# A nanobody against a Pelagibacteraceae methyltransferase

The starting nanobody covered a largely hydrophobic surface of methyltransferase type 11 from a Pelagibacteraceae bacterium, spanning strands near the C-terminus, an adjoining helix and a loop. Every structure and binding outcome described here was computed, and none was measured.

Target sequence: MKNKFSENYQNLIKIYADMHNNGTIWDDAESTFDGKSLKYFFSPIKQIIDLTKSKSLIDFGCGKAKFYFNKIKINKTEYKNVIEFWNIQDYFLYDPGVDKFSTYPNIKMDGVVCIDVIEHIPPEDVINFIDEIFHLAKKFVFIVISCYEAKKQLPDGRNVHISIKNHKEWEKIISKIKVKYPNISPYVICSTNRDGFEGGFTAVS

Starting nanobody: QVQLQESGGGLVQPGGSLRLSCAASGTLISKRRFGWYRQAPGKERELVASIMPFGLTKYAESVEGRFTISRDNVKNTLYLQMNSLKPEDTAMYYCRDLPYDSWGQGTQVTVSS

The predicted pose of the binder on its target:
């Protein structure tokens, strides 16, 4: 699988690893890509888990994965972590830019979630990247793509959102991939708001 | 252009129920995030409930368990079923098409003895 992705992808992984370790001009190292986006989707993901009767999940592009290791509160109820809230039995955290989560998944799981990742993937790698997400799933994928320019830049001056497409362009890509995975329920959403996590959403699939 | 028309508001006693409707044109409720907001006298508009693509929902803590957001994709209409109404639920209720800044005209809900 490593030879599926371009040298540009590998170079970006190194850049993102540096940003995780050292921070940016916008965020210190602790806050950079800490996985806080996930909180806006705790309940939607729980609903999908229940609907599909899923018991396991891969977080593909998990960042620092803070909610897997810290208490969360939902409607006055405190949970040890998001895994307790979802009431699932197993999970796998993957992010090639984060050393402790950089081991590629060798096992499929019921669901694969990928939130605010694909807009950072080089355009030439996007199809293979999404195909890997579907390949790793047994029941569902939940994908949130930011479909707008970010406020932040990479160290080389590029917008951190290097793959910006509208919902119709993403729908075309997803439609071609999902025919290869007829048993996977795709939940793909285009986020159209610069504030990202509670903004507008358009179905892609 | 997007048009949103709320209806179903009215005067109701505490503990009663109402069902609000929002008829939409120029947009597809099935494909987008829609929400119900409310504005009580002297307060800011607040999100009450939202429905996302694929029927995924979210509720304000103050209404969870009492209010249910739903939609009819054939009629392109959004609903808010409001049960166990309290005087604190008195407000003008609006539907909204996110991310666009499209609002309906609102429908008044008044909960009083």
């Amino acid at each position: 699988m490593k030879n599926k992705f371009s040298e540009n992808y590998q170079n970006l992984i190194k850049i993102y690893a540096d940003m995780h370790n050292n921070g940016t001009i916008w965020d210190d190292a602790e806050s950079t890509f800490d996985g806080k986006s996930l909180k806006y989707f705790f309940s939607p993901i729980k609903q999908i888990i229940d609907l599909t009767k899923s018991k396991s999940l891969i977080d593909f592009g998990c960042g620092k994965a803070k909610f897997y290791f810290n208490k969360i509160k939902i409607n006055k109820t405190e949970y040890k972590n998001v895994i307790e809230f979802w009431n699932i039995q197993d999970y796998f955290l993957y992010d090639p830019g984060v050393d402790k989560f950089s081991t590629y998944p060798n096992i499929k799981m019921d669901g694969v979630v990928c939130i605010d990742v694909i807009e950072h993937i080089p355009p030439e790698d996007v199809i293979n990247f999404i195909d890997e997400i579907f390949h790793l799933a047994k029941k569902f994928v939940f994908i949130v793509i930011s479909c707008y320019e970010a406020k932040k830049q990479l160290p080389d001056g590029r917008n951190v959102h290097i793959s910006i497409k509208n919902h119709k362009e993403w729908e075309k890509i997803i439609s071609k991939i999902k025919v290869k995975y007829p048993n996977i329920s795709p939940y793909v959403i285009c986020s159209t708001n610069r504030d990202g996590f509670e903004g507008g959403f358009t179905a892609v699939s | 252009q997007v048009q949103l028309q709320e209806s179903g508001g009215g005067l109701v006693q505490p503990g009663g129920s109402l069902r609000l409707s929002c008829a939409a044109s120029g947009t597809l409720i099935s494909k987008r995030r829609f929400g119900w907001y409310r504005q009580a006298p002297g307060k800011e508009r607040e999100l009450v409930a939202s429905i996302m693509p694929f029927g995924l929902t979210k509720y304000a803590e103050s209404v969870e368990g009492r209010f249910t957001i739903s939609r009819d994709n054939v009629k392109n209409t959004l609903y808010l079923q409001m049960n166990s109404l309290k005087p604190e639920d008195t407000a003008m209720y609006y539907c909204r098409d996110l991310p666009y800044d499209s609002w309906g005209q609102g429908t008044q809900v008044t909960v009083s003895s």

Numbering is sequential along each chain and follows no antibody scheme. Swaps were always in the binder, and the residues it touched belong to the target. Each variant was made from, and compared with, the best design so far, called the parent.

## 1. Positions 32 and 101

This variant swapped R to Y at position 32 (CDR1) and D to N at position 101 (CDR3). R32 hydrogen-bonded to target T202, while D101 had no steady contact. Predicted affinity came out behind the parent's. No reliable pose emerged, leaving the cause unclear.

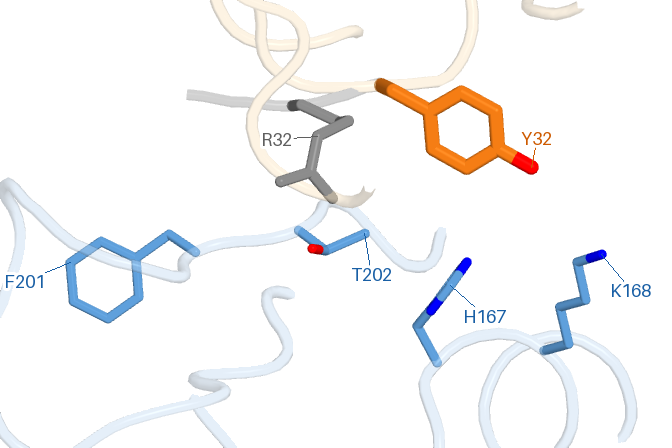
R to Y at position 32 near target H167, K168, F201 and T202, with old side chains gray, new ones orange and target residues blue in all close-ups. Dashes in these pictures mark polar contacts in a single prediction; the text follows the consensus of the predictions, so the two can differ.

## 2. Positions 31 and 54

The swaps were K to L at position 31 (CDR1) and F to I at position 54 (CDR2). K31 made a backbone hydrogen bond with target A203, and F54 lay against Y187, V188, I189, A203 and S205. The pair was predicted to be unfavorable for binding. The model could not place the binder confidently; isoleucine may cover too little of this broad patch.

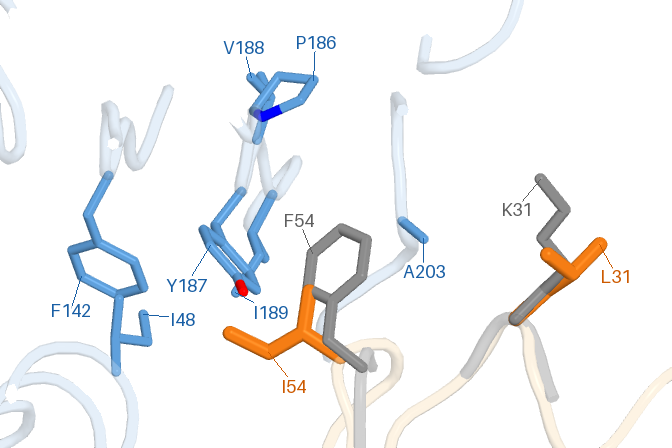
The swaps to L31 and I54, overlaid on the parent's pose, near target Y187, I189 and A203.

## 3. Positions 54 and 99

F to E at position 54 accompanied P to T at position 99 (CDR3). F54 covered the strand patch, and P99 rested on target G200. In this binder, the swaps reduced predicted binding. The pose was uncertain, but burying a carboxylate against nonpolar residues would plausibly be costly.

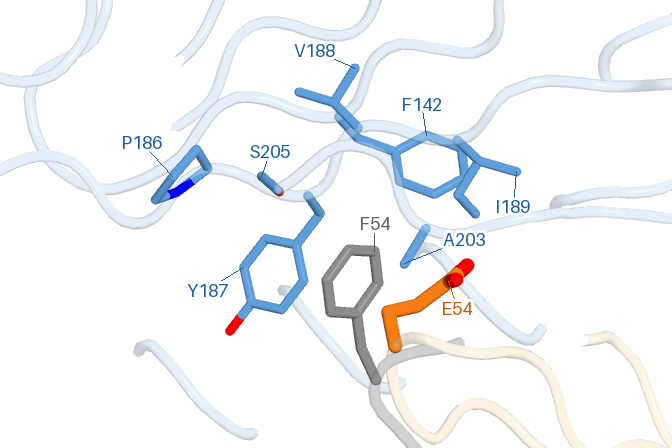
F to E at position 54, overlaid on the parent's pose, near target Y187, V188 and I189.

## 4. Positions 53 and 54

P to M at position 53 (CDR2) joined F to I at position 54. P53 sat against target F201, T202 and A203, beside the F54 patch. Modelled affinity fell behind the parent's. No dependable pose was found, and losing either ring might have been responsible.

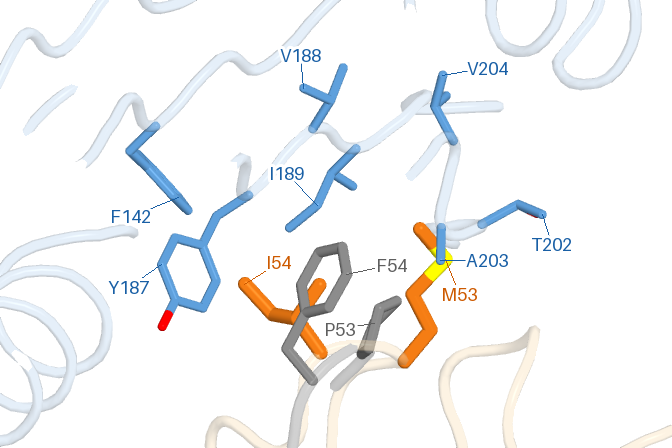
The swaps to M53 and I54, overlaid on the parent's pose, near target I189, T202 and A203.

## 5. Positions 28 and 33

CDR1 received L to E at position 28 and R to E at position 33. L28 had no steady contact. R33 touched target E198 and F201, hydrogen-bonded to the G199 backbone and paired backbones with F201.

The swaps were strongly favorable for predicted binding, and this variant became the parent. In a shifted pose, E33 kept the backbone pairing, added a hydrogen bond to the F201 backbone and packed against G200 and F201. Binder K31 reached S205, while F54 left V188 and I189 for P44. E28 stayed free of the target, so E33 seemed the likelier contributor, although neither was tested alone.

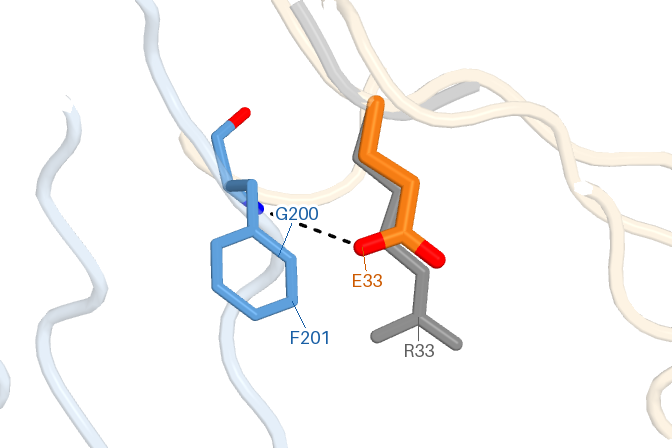
R to E at position 33 beside target G200 and F201, with the earlier binder overlaid on the new pose.

## 6. Positions 53 and 100

The swaps were P to I at position 53 and Y to W at position 100 (CDR3). P53 touched target F201 through A203; Y100 lay against H167 and K168 and hydrogen-bonded to E171. Together they sharply reduced computed binding. No trustworthy pose resulted, though removing proline may have loosened CDR2.

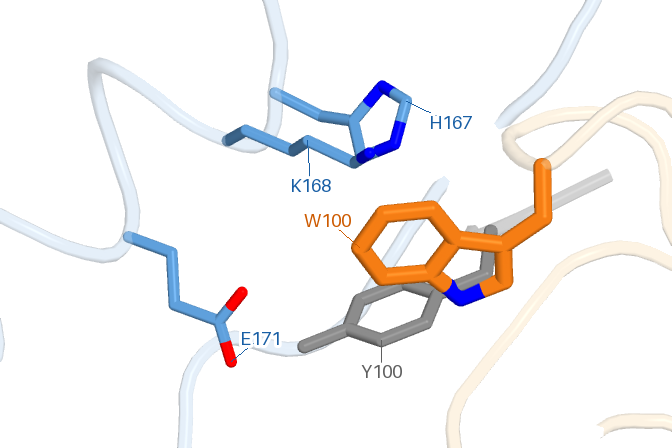
Y to W at position 100 near target H167, K168 and E171.

## 7. Positions 52 and 53

CDR2 received M to V at position 52 and P to W at position 53. Both original residues touched target F201, and P53 also met T202 and A203. Predicted affinity came out far behind the parent's. The placement was unreliable; valine might fall short of F201, or tryptophan might crowd the strand.

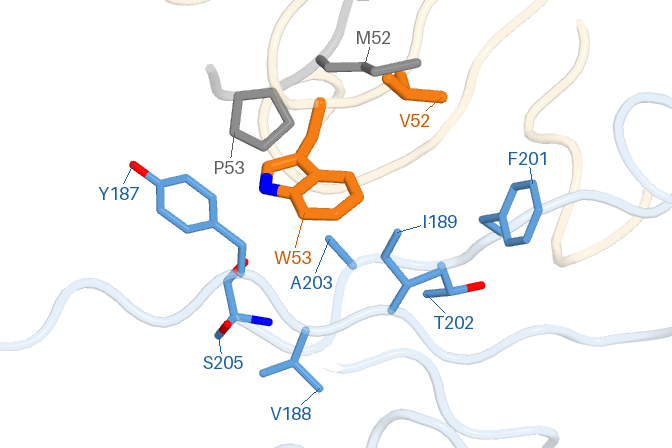
The swaps to V52 and W53 near target I189, F201, T202 and A203.

## 8. Positions 54 and 99

F to V at position 54 came with P to L at position 99. In this parent, F54 touched target P44, Q47, I48, Y187 and F201, while P99 touched H167 and G200. The combination was predicted to be highly unfavorable. No clear pose emerged, but valine probably could not span both helix and strands.

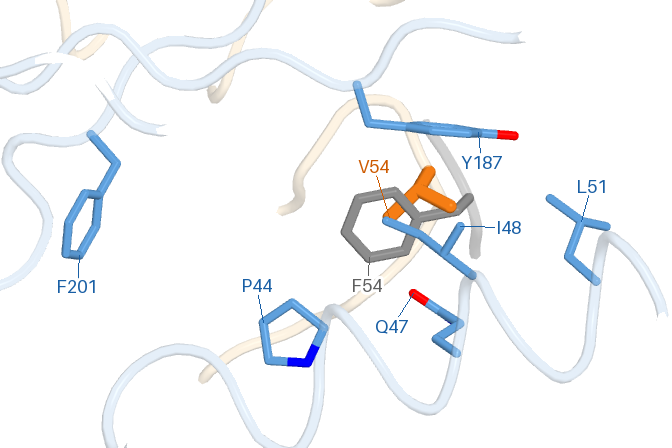
F to V at position 54 among target P44, Q47, I48, Y187 and F201.

## 9. Positions 58 and 100

The swaps were K to I at position 58 (CDR2) and Y to F at position 100. K58 had no steady contact, whereas Y100 touched target H167 and K168 and hydrogen-bonded to E171.

In this binder, the pair greatly boosted predicted binding and was carried forward. The pose shifted, setting I58 against Y40 and P44 and leaving F100 without steady contact. Binder E33 gained a hydrogen bond to Y40, M52 met F41 and P53 met I189, while F54 left P44 and Q47. Nonpolar packing on the helix may have helped, but the swaps were not separated.

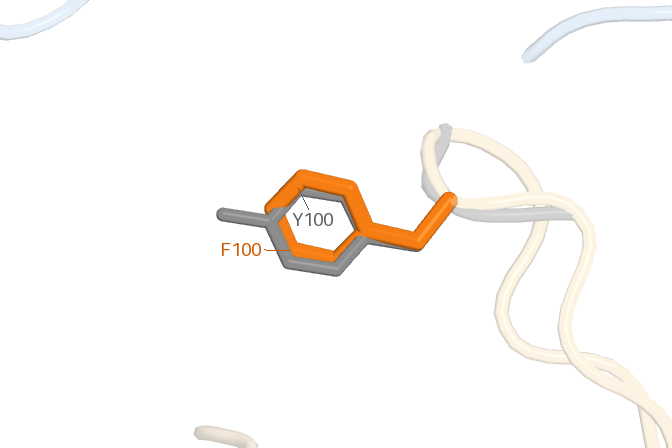
Y to F at position 100, with the earlier binder overlaid on the new pose and no target residue close enough to draw.

## 10. Positions 32 and 100

R to D at position 32 accompanied F to R at position 100. R32 leaned on target T202, and F100 had no steady partner. Computed affinity came out ahead, making this the new parent. D32 hydrogen-bonded to T202, while R100 remained free. A short carboxylate may suit the threonine, and arginine may tolerate solvent better than phenylalanine; either could have contributed.

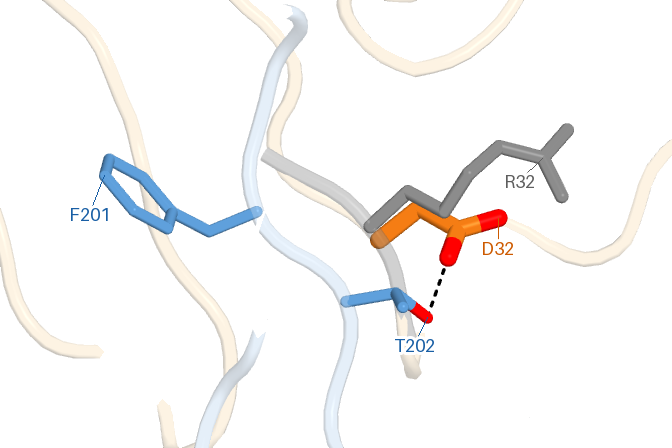
R to D at position 32 beside target F201 and T202.

## 11. Positions 50 and 98

The swaps were S to Q at position 50 (CDR2) and L to A at position 98 (CDR3). S50 grazed target Y40, and L98 rested on G200. They were very unfavorable for modelled binding.

Q50 packed against F201 and hydrogen-bonded to its backbone, while A98 lost contact. The pose shifted, breaking the hydrogen bonds from binder K31 to A203, D32 to T202 and E33 to Y40. The new contacts apparently did not repay those losses.

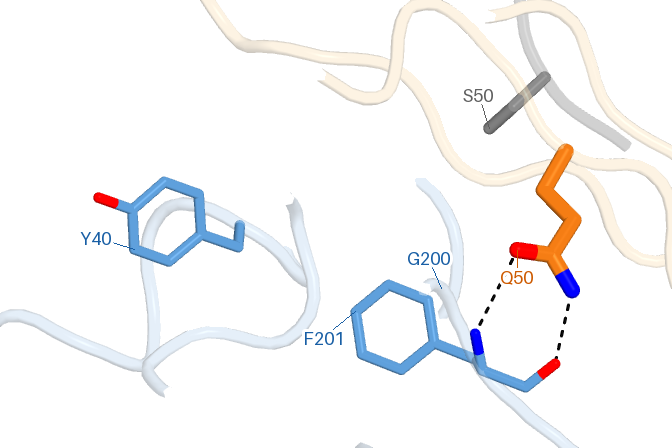
S to Q at position 50 near target Y40, G200 and F201.

## 12. Positions 53 and 56

CDR2 received P to Y at position 53 and L to W at position 56. P53 touched target I189 and F201 through A203, and L56 touched P44 and I48. The swaps greatly reduced predicted binding. No credible pose was obtained, perhaps because the large rings crowded already occupied sites.

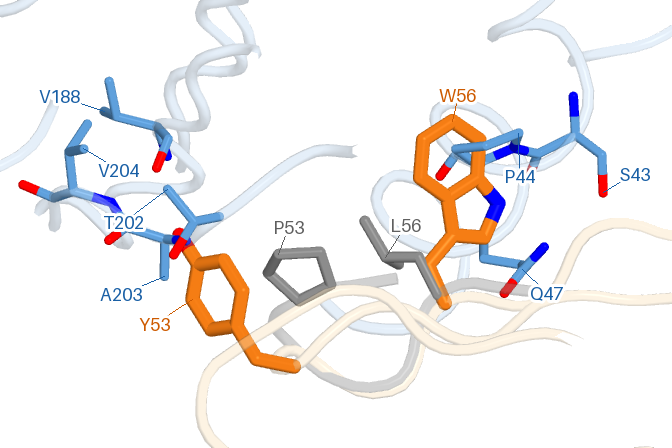
The swaps to Y53 and W56, overlaid on the parent's pose, near target P44, Q47, T202 and A203.

## 13. Positions 53 and 99

P to N at position 53 joined P to V at position 99. P53 sat on the target strands, and P99 touched T192 and G200. Expected affinity fell far behind the parent's. The binder adopted a different pose, with N53 unengaged and V99 just brushing N75. The prolines may have held their loops in shape.

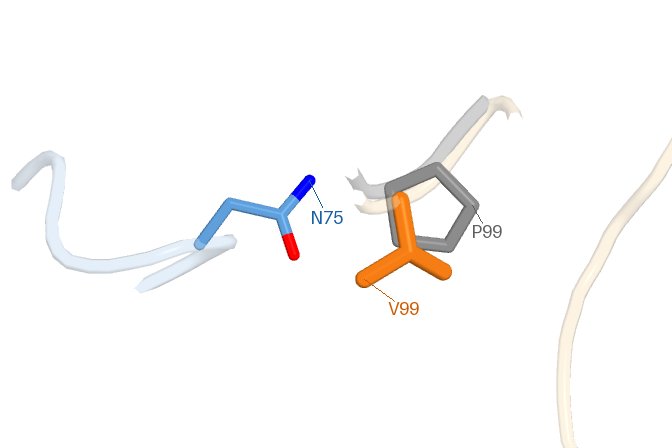
P to V at position 99 near target N75, with the parent overlaid on the new pose.

## 14. Positions 53 and 101

The swaps were P to A at position 53 and D to N at position 101. P53 touched target I189 and F201 through A203; D101 had no steady contact. The pair was strongly unfavorable for predicted binding.

Neither new residue engaged the target, and the shifted pose lost CDR1 hydrogen bonds to A203, T202 and Y40. Since small and large replacements alike had fared poorly, proline's shape and rigidity probably mattered, although each came with another swap.

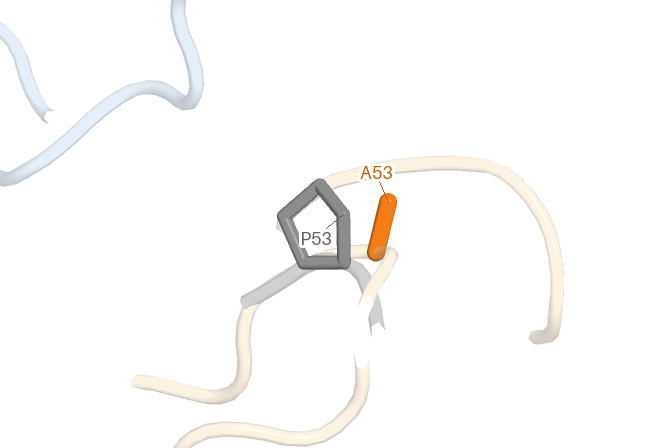
P to A at position 53, with the parent overlaid on the new pose and no target residue close enough to draw.

## 15. Positions 58 and 96

I to Q at position 58 came with R to K at position 96 (CDR3). I58 lay against target Y40 and P44, while R96 had no steady contact. The swaps left predicted binding essentially unaltered, and the parent was retained.

Q58 still packed on P44 and hydrogen-bonded to the Y40 backbone, and K96 stayed free. Binder E33 lost its hydrogen bond to Y40, so gains and losses may have balanced.

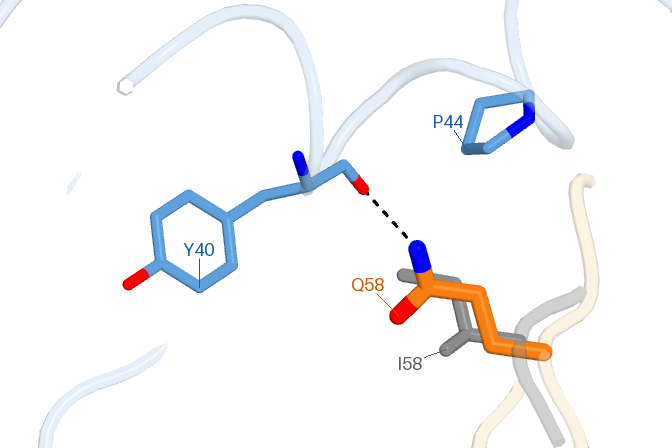
I to Q at position 58 beside target Y40 and P44.

## 16. Positions 33 and 99

The swaps were E to R at position 33 and P to D at position 99. E33 hydrogen-bonded to target Y40 and the F201 backbone, and P99 touched T192 and G200. Modelled affinity came out far behind the parent's. The pose was unresolved. Arginine presumably could not accept hydrogen bonds as glutamate had, and aspartate put charge at a packing site.

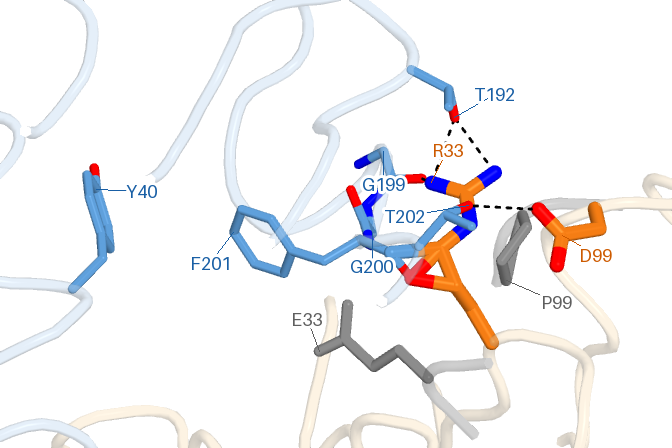
The swaps to R33 and D99 near target Y40, T192, G200 and F201.

## 17. Positions 31 and 57

K to S at position 31 accompanied T to L at position 57 (CDR2). K31 formed a salt bridge with target E171 and paired backbones with A203; T57 hydrogen-bonded to Q47 through backbone and side chain. The pair was predicted to be very unfavorable.

In a different pose, S31 lost contact and the L57 backbone bonded to T202. Removing the charge and the hydroxyl may have released anchors on both sides of the site.

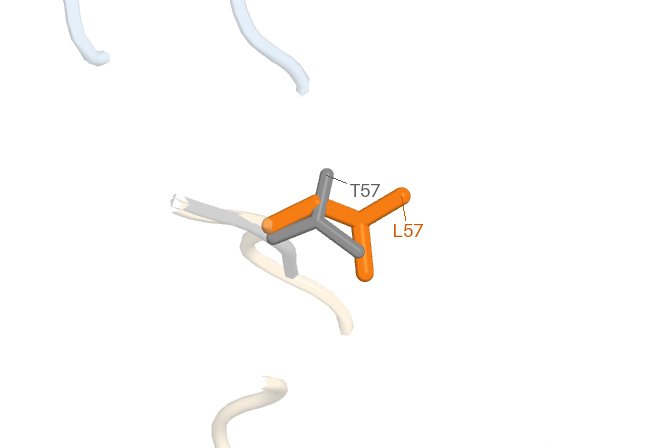
T to L at position 57, with the parent overlaid on the new pose and no target residue close enough to draw.

## 18. Positions 50 and 99

The swaps were S to A at position 50 and P to V at position 99. S50 only skimmed target Y40, while P99 rested on T192 and G200. In this binder, they steeply reduced computed binding. No confident placement emerged, but the recurring losses without P99 pointed to the proline.

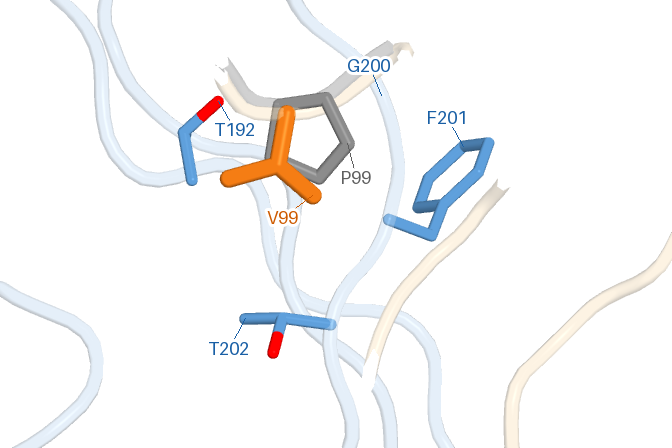
P to V at position 99, overlaid on the parent's pose, near target T192, G200, F201 and T202.

## What the target wanted

Variant 10 was the best design, with a confidently modelled interface and far stronger predicted binding than the start. It carried E28, D32, E33, I58 and R100.

Final nanobody: QVQLQESGGGLVQPGGSLRLSCAASGTEISKDEFGWYRQAPGKERELVASIMPFGLTIYAESVEGRFTISRDNVKNTLYLQMNSLKPEDTAMYYCRDLPRDSWGQGTQVTVSS

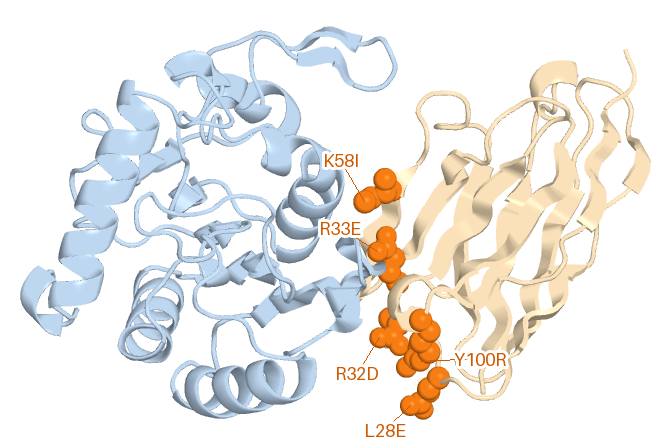
The final complex, with the target pale blue, the binder pale orange and side chains differing from the start as orange spheres.

Because swaps came in pairs, individual preferences remained inferences. In CDR1, the predictions favored backbone pairing with target F201 and A203, supported by lysine at binder position 31 for E171 and acidic residues at 32 and 33 for T202 and Y40.

In CDR2, they favored nonpolar M52 on target F41 and F201, compact P53 on the strands and aromatic F54 over Y187 through I189. Along the target helix, binder L56 supplied packing and T57 a hydroxyl for Q47, while position 58 accepted isoleucine or glutamine. In CDR3, L98 and P99 covered target G200, and position 100 needed no steady contact.

The predictions argued against replacing P53 or P99, shrinking or charging F54, restoring arginine at 33, and trading the CDR1 hydrogen bonds for new contacts elsewhere.